Mutating a helical minibinder against gamma-glutamylcyclotransferase

The starting design is a 66-residue minibinder modelled on a gamma-glutamylcyclotransferase from Eubacteriales. Every structure and every change in binding described here comes from computation, not experiment.

Target sequence: MAERYYLAYGSNLNIQQMGLRCPFALPIGTVQLHGYELVFKGSKTGSYLTIQEREDSSVPAAVWRVTSVDEARLDRYEGYPRFYYKKPVEVNVLDRWQEKNRILTAFVYVMREYRPYGLPSPEYVEVCRKGYMDFDLDLGELGKALERTREEMRKNERG

Starting binder sequence: MSILEKMIKFLKKALETDDPEDEEKYMRLFLENQATYAIENPIDESDPDIKEVIRLADELSEKLKQ

Structure prediction before any mutation:
Amino acid sequence: MAERYYLAYGSNLNIQQMGLRCPFALPIGTVQLHGYELVFKGSKTGSYLTIQEREDSSVPAAVWRVTSVDEARLDRYEGYPRFYYKKPVEVNVLDRWQEKNRILTAFVYVMREYRPYGLPSPEYVEVCRKGYMDFDLDLGELGKALERTREEMRKNERG
Amino acid sequence: MSILEKMIKFLKKALETDDPEDEEKYMRLFLENQATYAIENPIDESDPDIKEVIRLADELSEKLKQ
Repeated sequence: MAERYYLAYGSNLNIQQMGLRCPFALPIGTVQLHGYELVFKGSKTGSYLTIQEREDSSVPAAVWRVTSVDEARLDRYEGYPRFYYKKPVEVNVLDRWQEKNRILTAFVYVMREYRPYGLPSPEYVEVCRKGYMDFDLDLGELGKALERTREEMRKNERG
Repeated sequence: MSILEKMIKFLKKALETDDPEDEEKYMRLFLENQATYAIENPIDESDPDIKEVIRLADELSEKLKQ
């Protein structure tokens, strides 16, 4: 079974949740994904984190090593390919187990761009906040994502 | 007890308890063993203990949503 690298920027930063979703995944380390920014988008049933291209921005994220079993489970949780799609990214991660930087190709889930901006539930935000704490990421970035989403929603207001 | 057997044990204990502090404790113990297992072992999907971990993880995930 081939193993792959998965880049998480949302609720799958939460190690407890990820440990049950993907029982054989291994956290490798953290990165900044350059050229993207965080926003919340979704559907009538809820809004969730996604990334969108932004030349001068970056997204804090974690790299997981996942098995094919884990990836199949992730695909189900993410509603791949209809809700999120996958794309490859190259990252330079400090591998916590080898204690050295590694250049890896990882896949990242991206929500379909046509999905509307929307605010997440408090419960979803708390899961993501715990994930940020689990990986010692800057919680300010999550707050910026919320504010950016509110701004985008105001721009789309029809009066 | 093997690492995989410990993972199964702690998932079962987390499922069986009504005490939130014990549930969190057993979840933490599961996660510690999970990381050790993942570093050292390739995954054999035909192994009944691997299947049991997956089954129990799903069951615990459903319990925690309630």

The binder sits on the target mainly through helices 2 and 3 and the loop between them. Its Tyr37, Ile43, Ile50, Val53 and Ile54 gather around target Phe24, while its Met27, Ala57, Leu60 and Ser61 cover target Leu20. Binder Ala38 and Ile39 lie against target Leu26, with Ile39 also reaching target Trp97. Binder Gln34 hydrogen bonds to the target backbone, and binder Asp58 forms a salt bridge with target Arg73. This design is the first baseline, and a mutant replaces the baseline only by outperforming it.

Glu45Pro is predicted to be tolerated, leaving the baseline as it is. The binder's loop glutamate rests against target Met1 and Val69, whereas proline only grazes Val69. These contacts seem to contribute little.

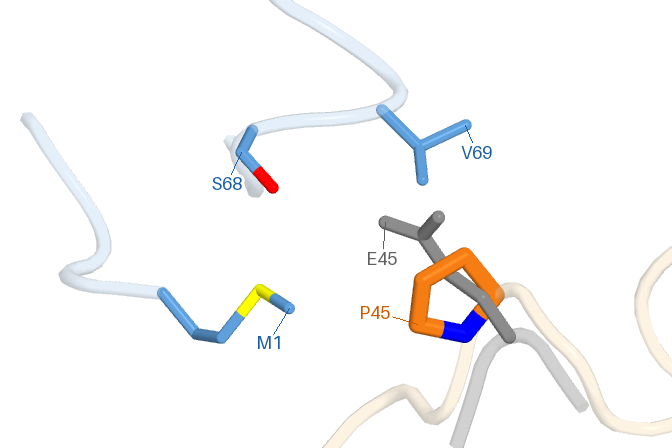
Glu45Pro near target Met1, Ser68 and Val69, with the old side chain in gray, the new one in orange and target residues in blue. In every panel, a dashed line is a polar contact in that particular model; some don't hold up in repeat predictions, and the text doesn't count them.

Ala38Leu/Asp58Ser/Leu64Phe leaves predicted binding about the same and is not kept. Leucine on helix 2 adds contact with target Phe24. On helix 3, serine trades the salt bridge to target Arg73 for a hydrogen bond, and phenylalanine settles against target Gln16 and Leu20. Binder Gln34, Tyr37 and Ser61 lose packing, so gains and losses may cancel.

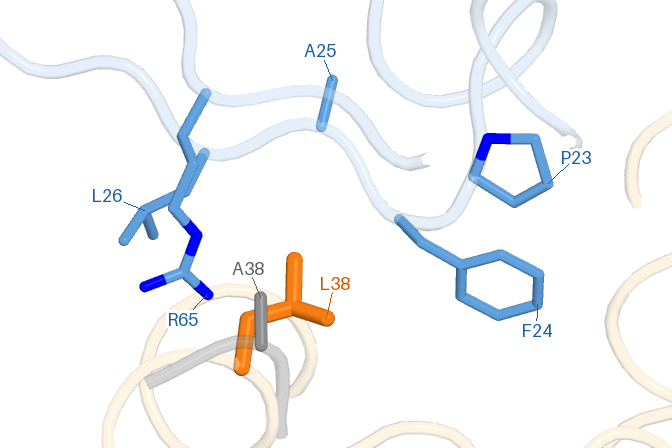
Ala38Leu beside target Phe24, Leu26 and Arg65.

Ala38Asp is predicted to diminish binding and is dropped. The backbone hydrogen bond to target Arg65 survives, but the side chain exchanges contact with target Leu26 for contact with Phe24. A carboxylate probably pays to shed its water beside these nonpolar residues.

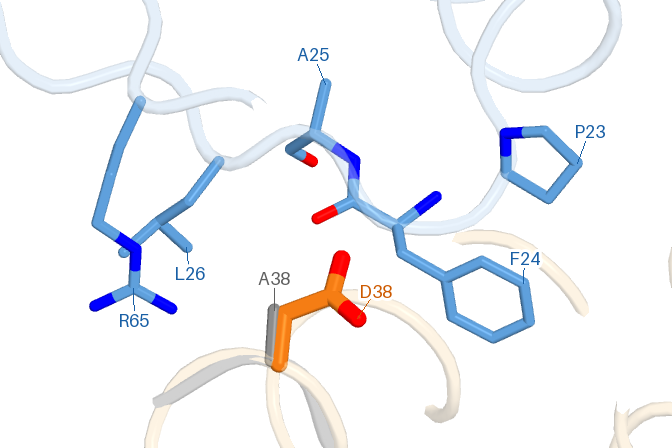
Ala38Asp with target Phe24, Leu26 and Arg65.

With Leu31Phe, the modelled interface deteriorates sharply, and the baseline stands. Leucine on helix 2 only brushes target Ile15, Gln16 and Gly19. Phenylalanine presses against them, and binder Met7 gains contact with target Phe24. The added contacts do not explain the loss, though a rigid ring may be too bulky this close to the target helix.

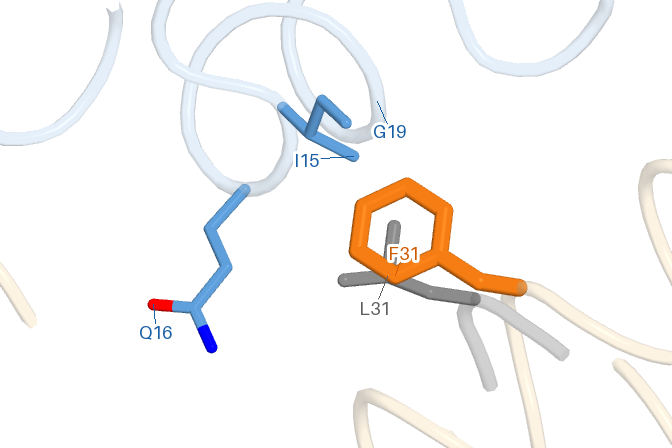
Leu31Phe facing target Ile15, Gln16 and Gly19.

Ala35Gln is expected to have little effect on affinity and is set aside. Alanine on helix 2 scarcely reaches target Leu26 and Trp97, while glutamine lies against Leu26 and Pro27. Binder Gln34 also moves a backbone hydrogen bond from target Gly19 to Ala25. A polar amide may gain little from such a nonpolar surface.

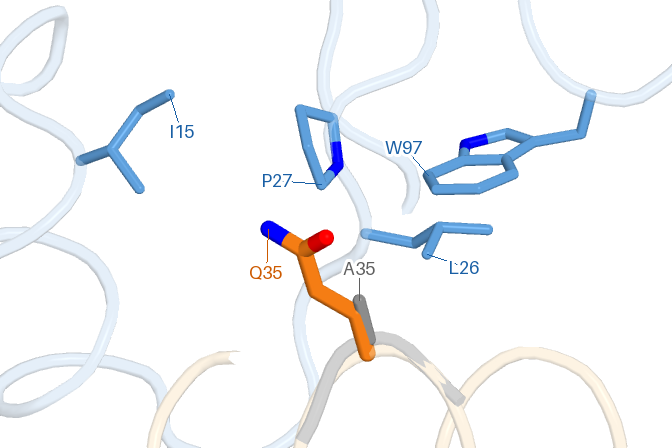
Ala35Gln among target Ile15, Leu26, Pro27 and Trp97.

Ala35Trp is predicted to boost binding and becomes the baseline. Where alanine left space, the indole spans target Ile15, Leu26, Pro27 and Trp97. Set beside the glutamine result, this suggests that the patch rewards a broad hydrophobic face more than reach alone.

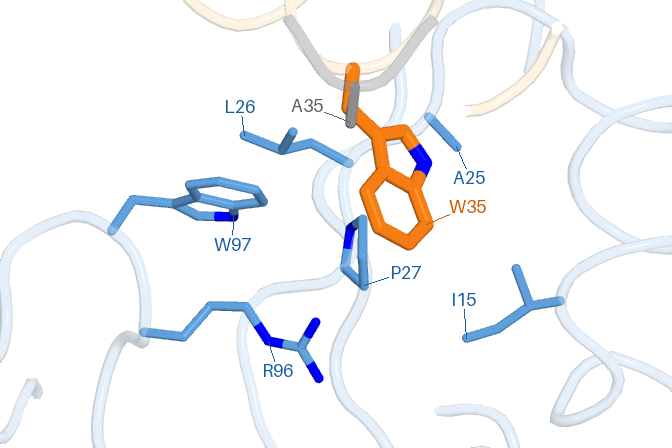
Ala35Trp among target Ile15, Leu26, Pro27 and Trp97.

Ile39Asn makes no appreciable difference to predicted binding, so isoleucine stays. Asparagine on helix 2 keeps the contacts with target Leu26 and Trp97, and binder Glu45 gains a hydrogen bond to target Ser68. This position apparently does not require a hydrophobic side chain.

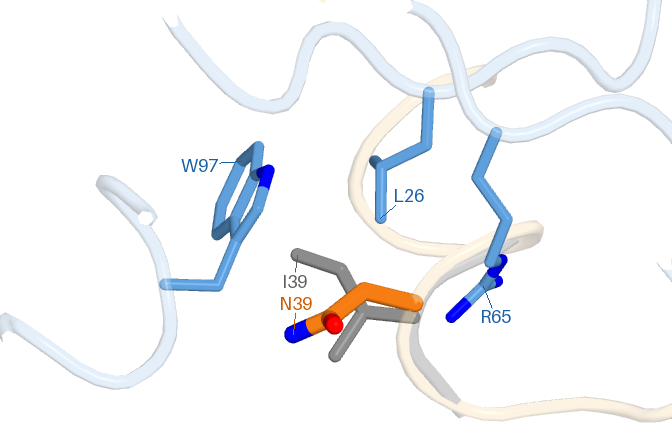
Ile39Asn next to target Leu26, Arg65 and Trp97.

Phe30Val is predicted to be neutral and is not carried forward. The phenylalanine on helix 2 only skims target Gly19 and Leu20, and valine makes no lasting contact with the target. The bond from binder Glu45 to target Ser68 appears here too. The ring seems to have had little interface to lose.

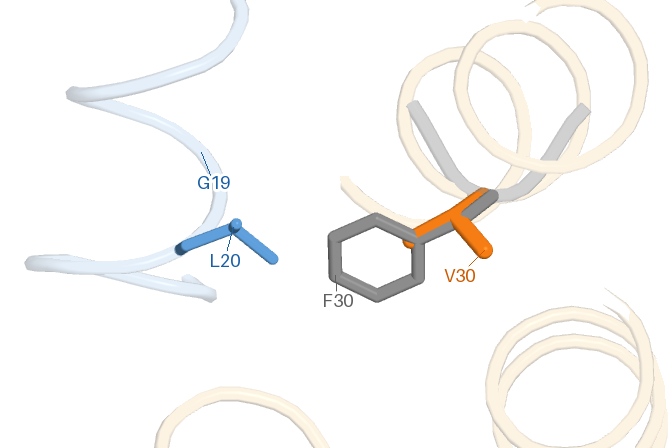
Phe30Val opposite target Gly19 and Leu20.

Gln34Tyr/Glu45Phe/Ile54Thr is predicted to destabilize the complex severely and is discarded. On helix 2, glutamine's hydrogen bonds to the backbone of target Gly19, Cys22 and Pro23 give way to a tyrosine that bonds to the backbone of Phe24 and leans on that residue. The loop phenylalanine extends to target Phe24 and Thr67, and threonine on helix 3 still touches Phe24. The binder shifts, and its Ile39, Ile43 and Ala57 lose contact with target Leu26, Thr67 and Leu20, respectively. Crowding around target Phe24 is a plausible cause, but no single mutation can be blamed.

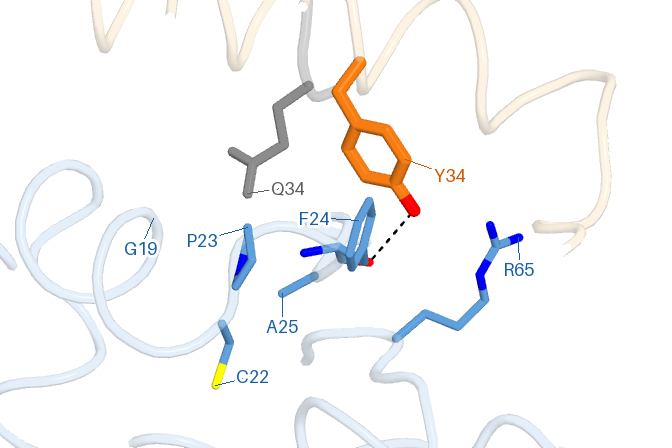
Gln34Tyr along the target stretch that includes Gly19, Cys22, Pro23 and Phe24.

Ala38Val is expected to enhance affinity and joins Trp35 in the baseline. At this stage the alanine offers only its backbone hydrogen bond to target Arg65. Valine keeps that bond and nestles against target Phe24 and Leu26. A compact nonpolar group probably suits the gap better than the charged aspartate did.

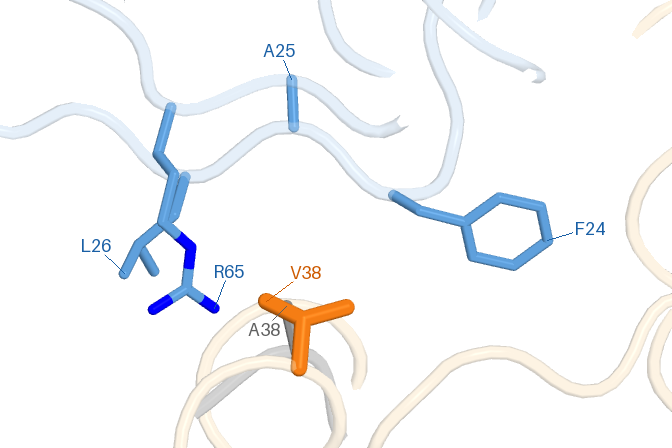
Ala38Val with target Phe24, Leu26 and Arg65.

For Ser61Phe, the modelled interface neither improves nor deteriorates, and serine is retained. Both side chains meet target Leu20 from helix 3, and phenylalanine also reaches target Arg21. The extra surface brings no evident benefit.

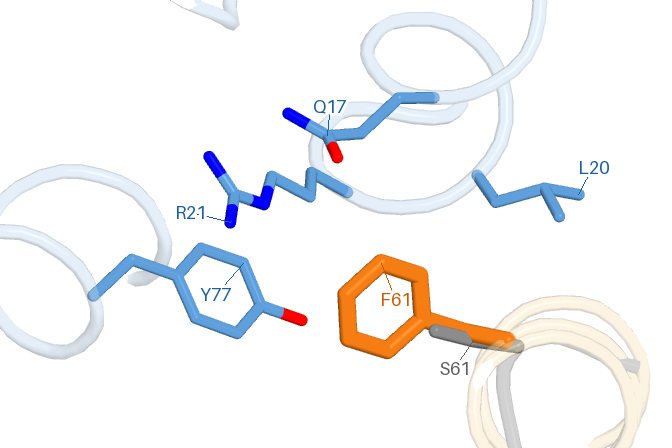
Ser61Phe near target Gln17, Leu20, Arg21 and Tyr77.

Asp58Pro is predicted to be highly damaging and is rejected. The salt bridge to target Arg73 becomes a simple packing contact. Serine also gave up that bridge, within a mutant that was tolerated, so the lost charge may not be the whole cause. Proline cannot hydrogen bond to the arginine as serine did, and it probably distorts helix 3 as well.

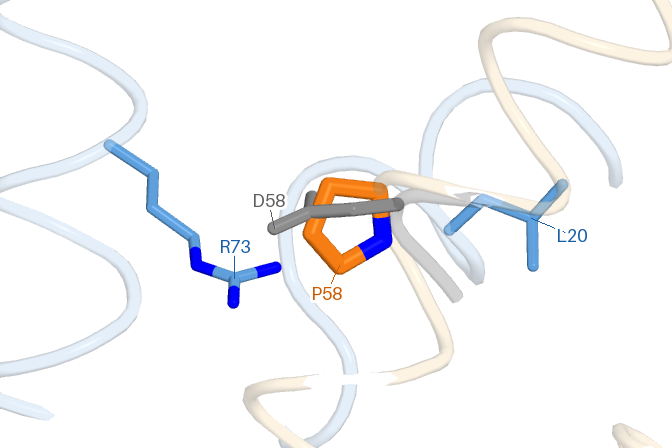
Asp58Pro beside target Leu20 and Arg73.

Ile43Tyr is expected to reduce affinity, so the baseline is unchanged. In the binder loop, tyrosine keeps isoleucine's contacts with target Phe24 and Thr67 and extends to Val69. Binder Tyr37 gains contact with target Phe24, but binder Glu45 loses target Val69. The larger ring may displace its neighbor rather than fill empty space.

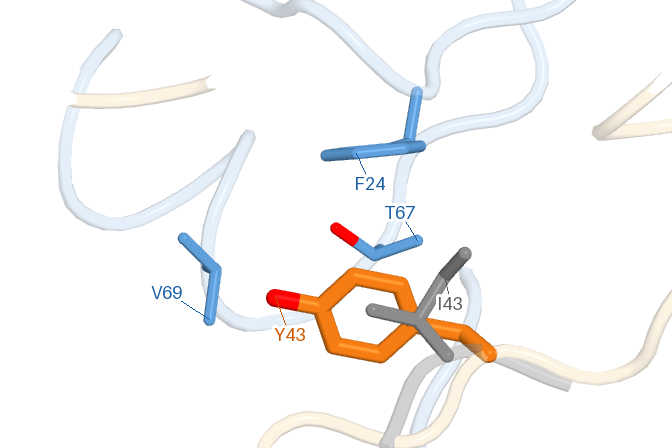
Ile43Tyr with target Phe24, Thr67 and Val69.

Ile39Trp is predicted to destabilize the complex and is not adopted. Tryptophan meets target Leu26 and Trp97 just as isoleucine does, so the contacts give no clear reason. A second indole may fit poorly one helical turn from binder Trp35, which already occupies that patch.

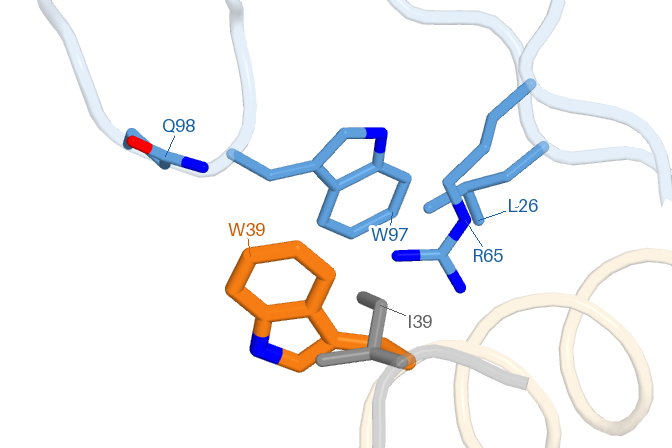
Ile39Trp near target Leu26, Arg65, Trp97 and Gln98.

With Glu24Asp/Phe30Tyr/Ile43Val, the modelled interface improves, and all three mutations enter the baseline. On helix 2, aspartate lightly touches target Gln16, where glutamate had no stable contact, and tyrosine hydrogen bonds to the backbone of target Gly19. Valine in the loop preserves the contacts with target Phe24 and Thr67. The new hydrogen bond is an attractive explanation, but none of these mutations is tested alone.

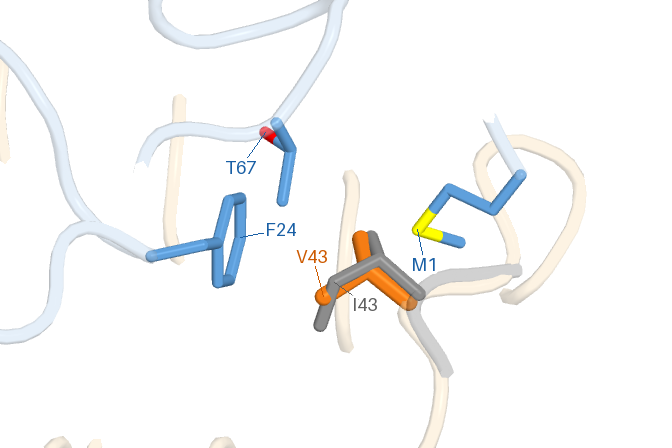
Ile43Val with target Met1, Phe24 and Thr67.

Ile39Arg is predicted to be tolerated without advantage and is left out. Arginine maintains contact with target Leu26 and Trp97, perhaps through the nonpolar part of its flexible chain. As with asparagine, the result suggests a position exposed enough to accept a polar group.

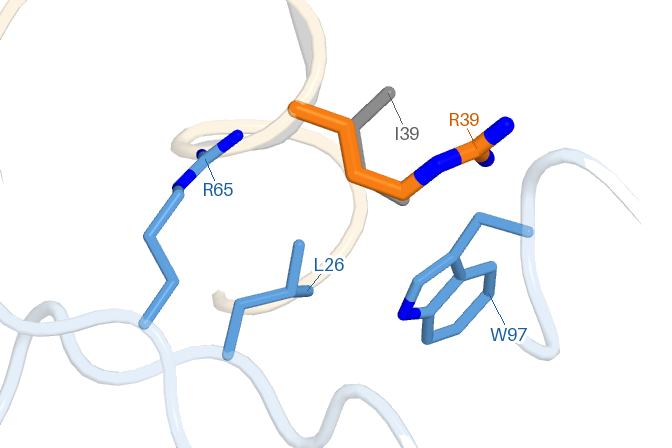
Ile39Arg next to target Leu26, Arg65 and Trp97.

Leu31Asp/Ile39Glu/Leu64Phe is predicted to diminish binding greatly, and the baseline holds. Leucine 31 of the binder now lies against target Ile15, which aspartate only grazes, along with Gly19. Glutamate keeps target Trp97 but loses Leu26. Phenylalanine again meets target Gln16 and Leu20, while binder Ser61 loses Leu20. Since Leu64Phe appeared earlier in a tolerated mutant, the acids beside nonpolar surface are the likelier culprits, though their effects are not separated.

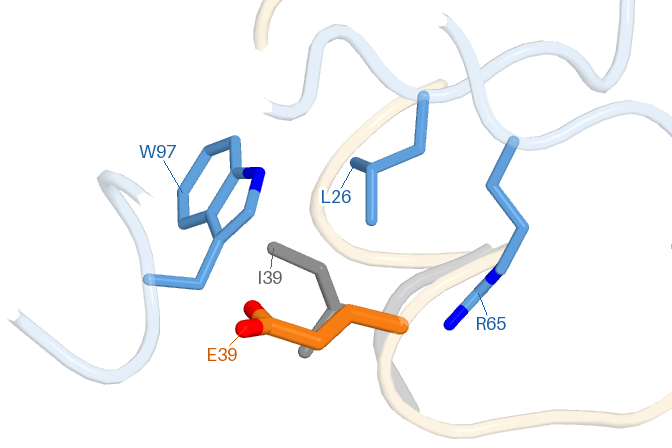
Ile39Glu next to target Leu26, Arg65 and Trp97.

Leu31Ile/Gln34Gly/Ile54Tyr is predicted to stabilize the complex and becomes the baseline. Isoleucine keeps target Ile15 and adds Gly19, while glycine gives up glutamine's packing and backbone hydrogen bond at target Pro23. On helix 3, where isoleucine met only target Phe24, tyrosine also lies against Pro23, Val69 and Arg73 and hydrogen bonds to Asp70. Binder Leu4, Met7 and Tyr37 gain contact with target Phe24. Tyrosine suits this mixed polar and nonpolar surface, and glycine may let the binder close around Phe24, but the credit belongs to the set.

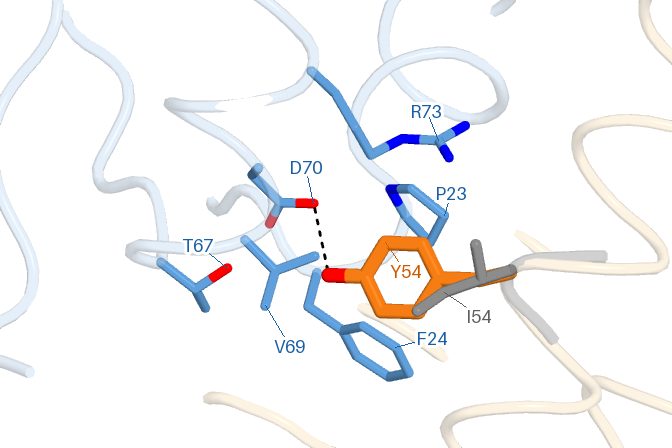
Ile54Tyr among target Pro23, Phe24, Val69, Asp70 and Arg73.

Val38Ala leaves predicted affinity essentially unchanged, and valine is kept. The reversion removes contact with target Phe24 and Leu26 but preserves the backbone hydrogen bond to Arg65. Valine's earlier advantage thus seems to depend on context, perhaps mattering less now that other binder residues enclose target Phe24.

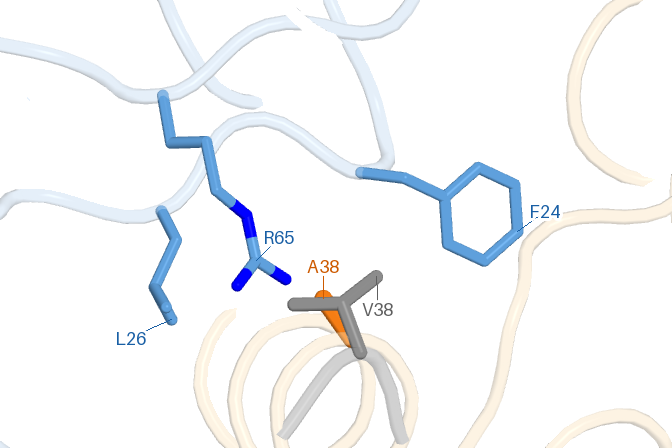
Val38Ala with target Phe24, Leu26 and Arg65.

The best design overall carries Glu24Asp/Phe30Tyr/Leu31Ile/Gln34Gly/Ala35Trp/Ala38Val/Ile43Val/Ile54Tyr. It is predicted to bind far better than the starting design, and its interface is modelled with confidence. In that model, binder Asp24 also hydrogen bonds to target Gln16.

Final binder sequence: MSILEKMIKFLKKALETDDPEDEDKYMRLYIENGWTYVIENPVDESDPDIKEVYRLADELSEKLKQ

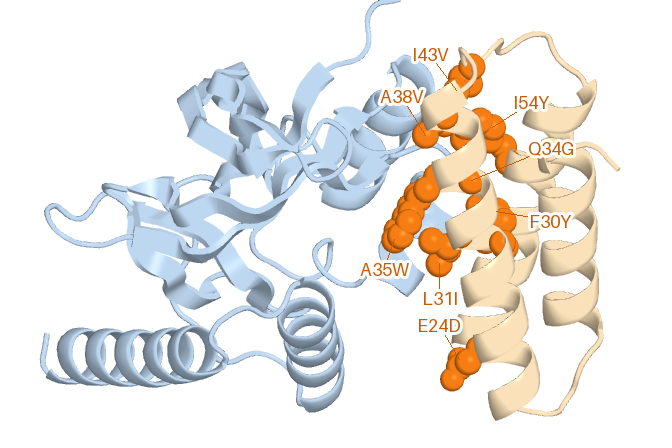
The final complex, with the target in pale blue, the binder in pale orange and the side chains that differ from the start as orange spheres.

Against this target, the predictions favor a binder that encloses target Phe24 in largely nonpolar side chains and covers two neighboring patches. Binder Leu4, Met7, Tyr37, Val38, Val43, Ile50, Val53 and Tyr54 surround Phe24. Binder Met27, Ala57, Leu60 and Ser61 cover target Leu20. The patch formed by target Ile15, Leu26, Pro27 and Trp97 favors a large aromatic at binder position 35, one of the clearest individual gains.

Elsewhere on the binder, modest size is often favored: an aliphatic residue at 31 and 43, and a small nonpolar one at 38, whose backbone bonds to target Arg65. Tyrosines at 30 and 54 combine packing with hydrogen bonds to target Gly19 and Asp70, although they, like Gly34, are supported only as parts of combined mutants. Position 58 appears to suit a polar partner for target Arg73. Position 39 accepts asparagine or arginine, and positions 45 and 61 each tolerate a very different side chain.

The predictions argue against aromatic bulk at binder positions 31, 39 and 43, aspartate at 38 and proline at 58. Less certainly, they disfavor acids at 31 and 39 together, and paired aromatics at 34 and 45. Added contact seems to help only where the side chain fits both the space and the chemistry that the target offers.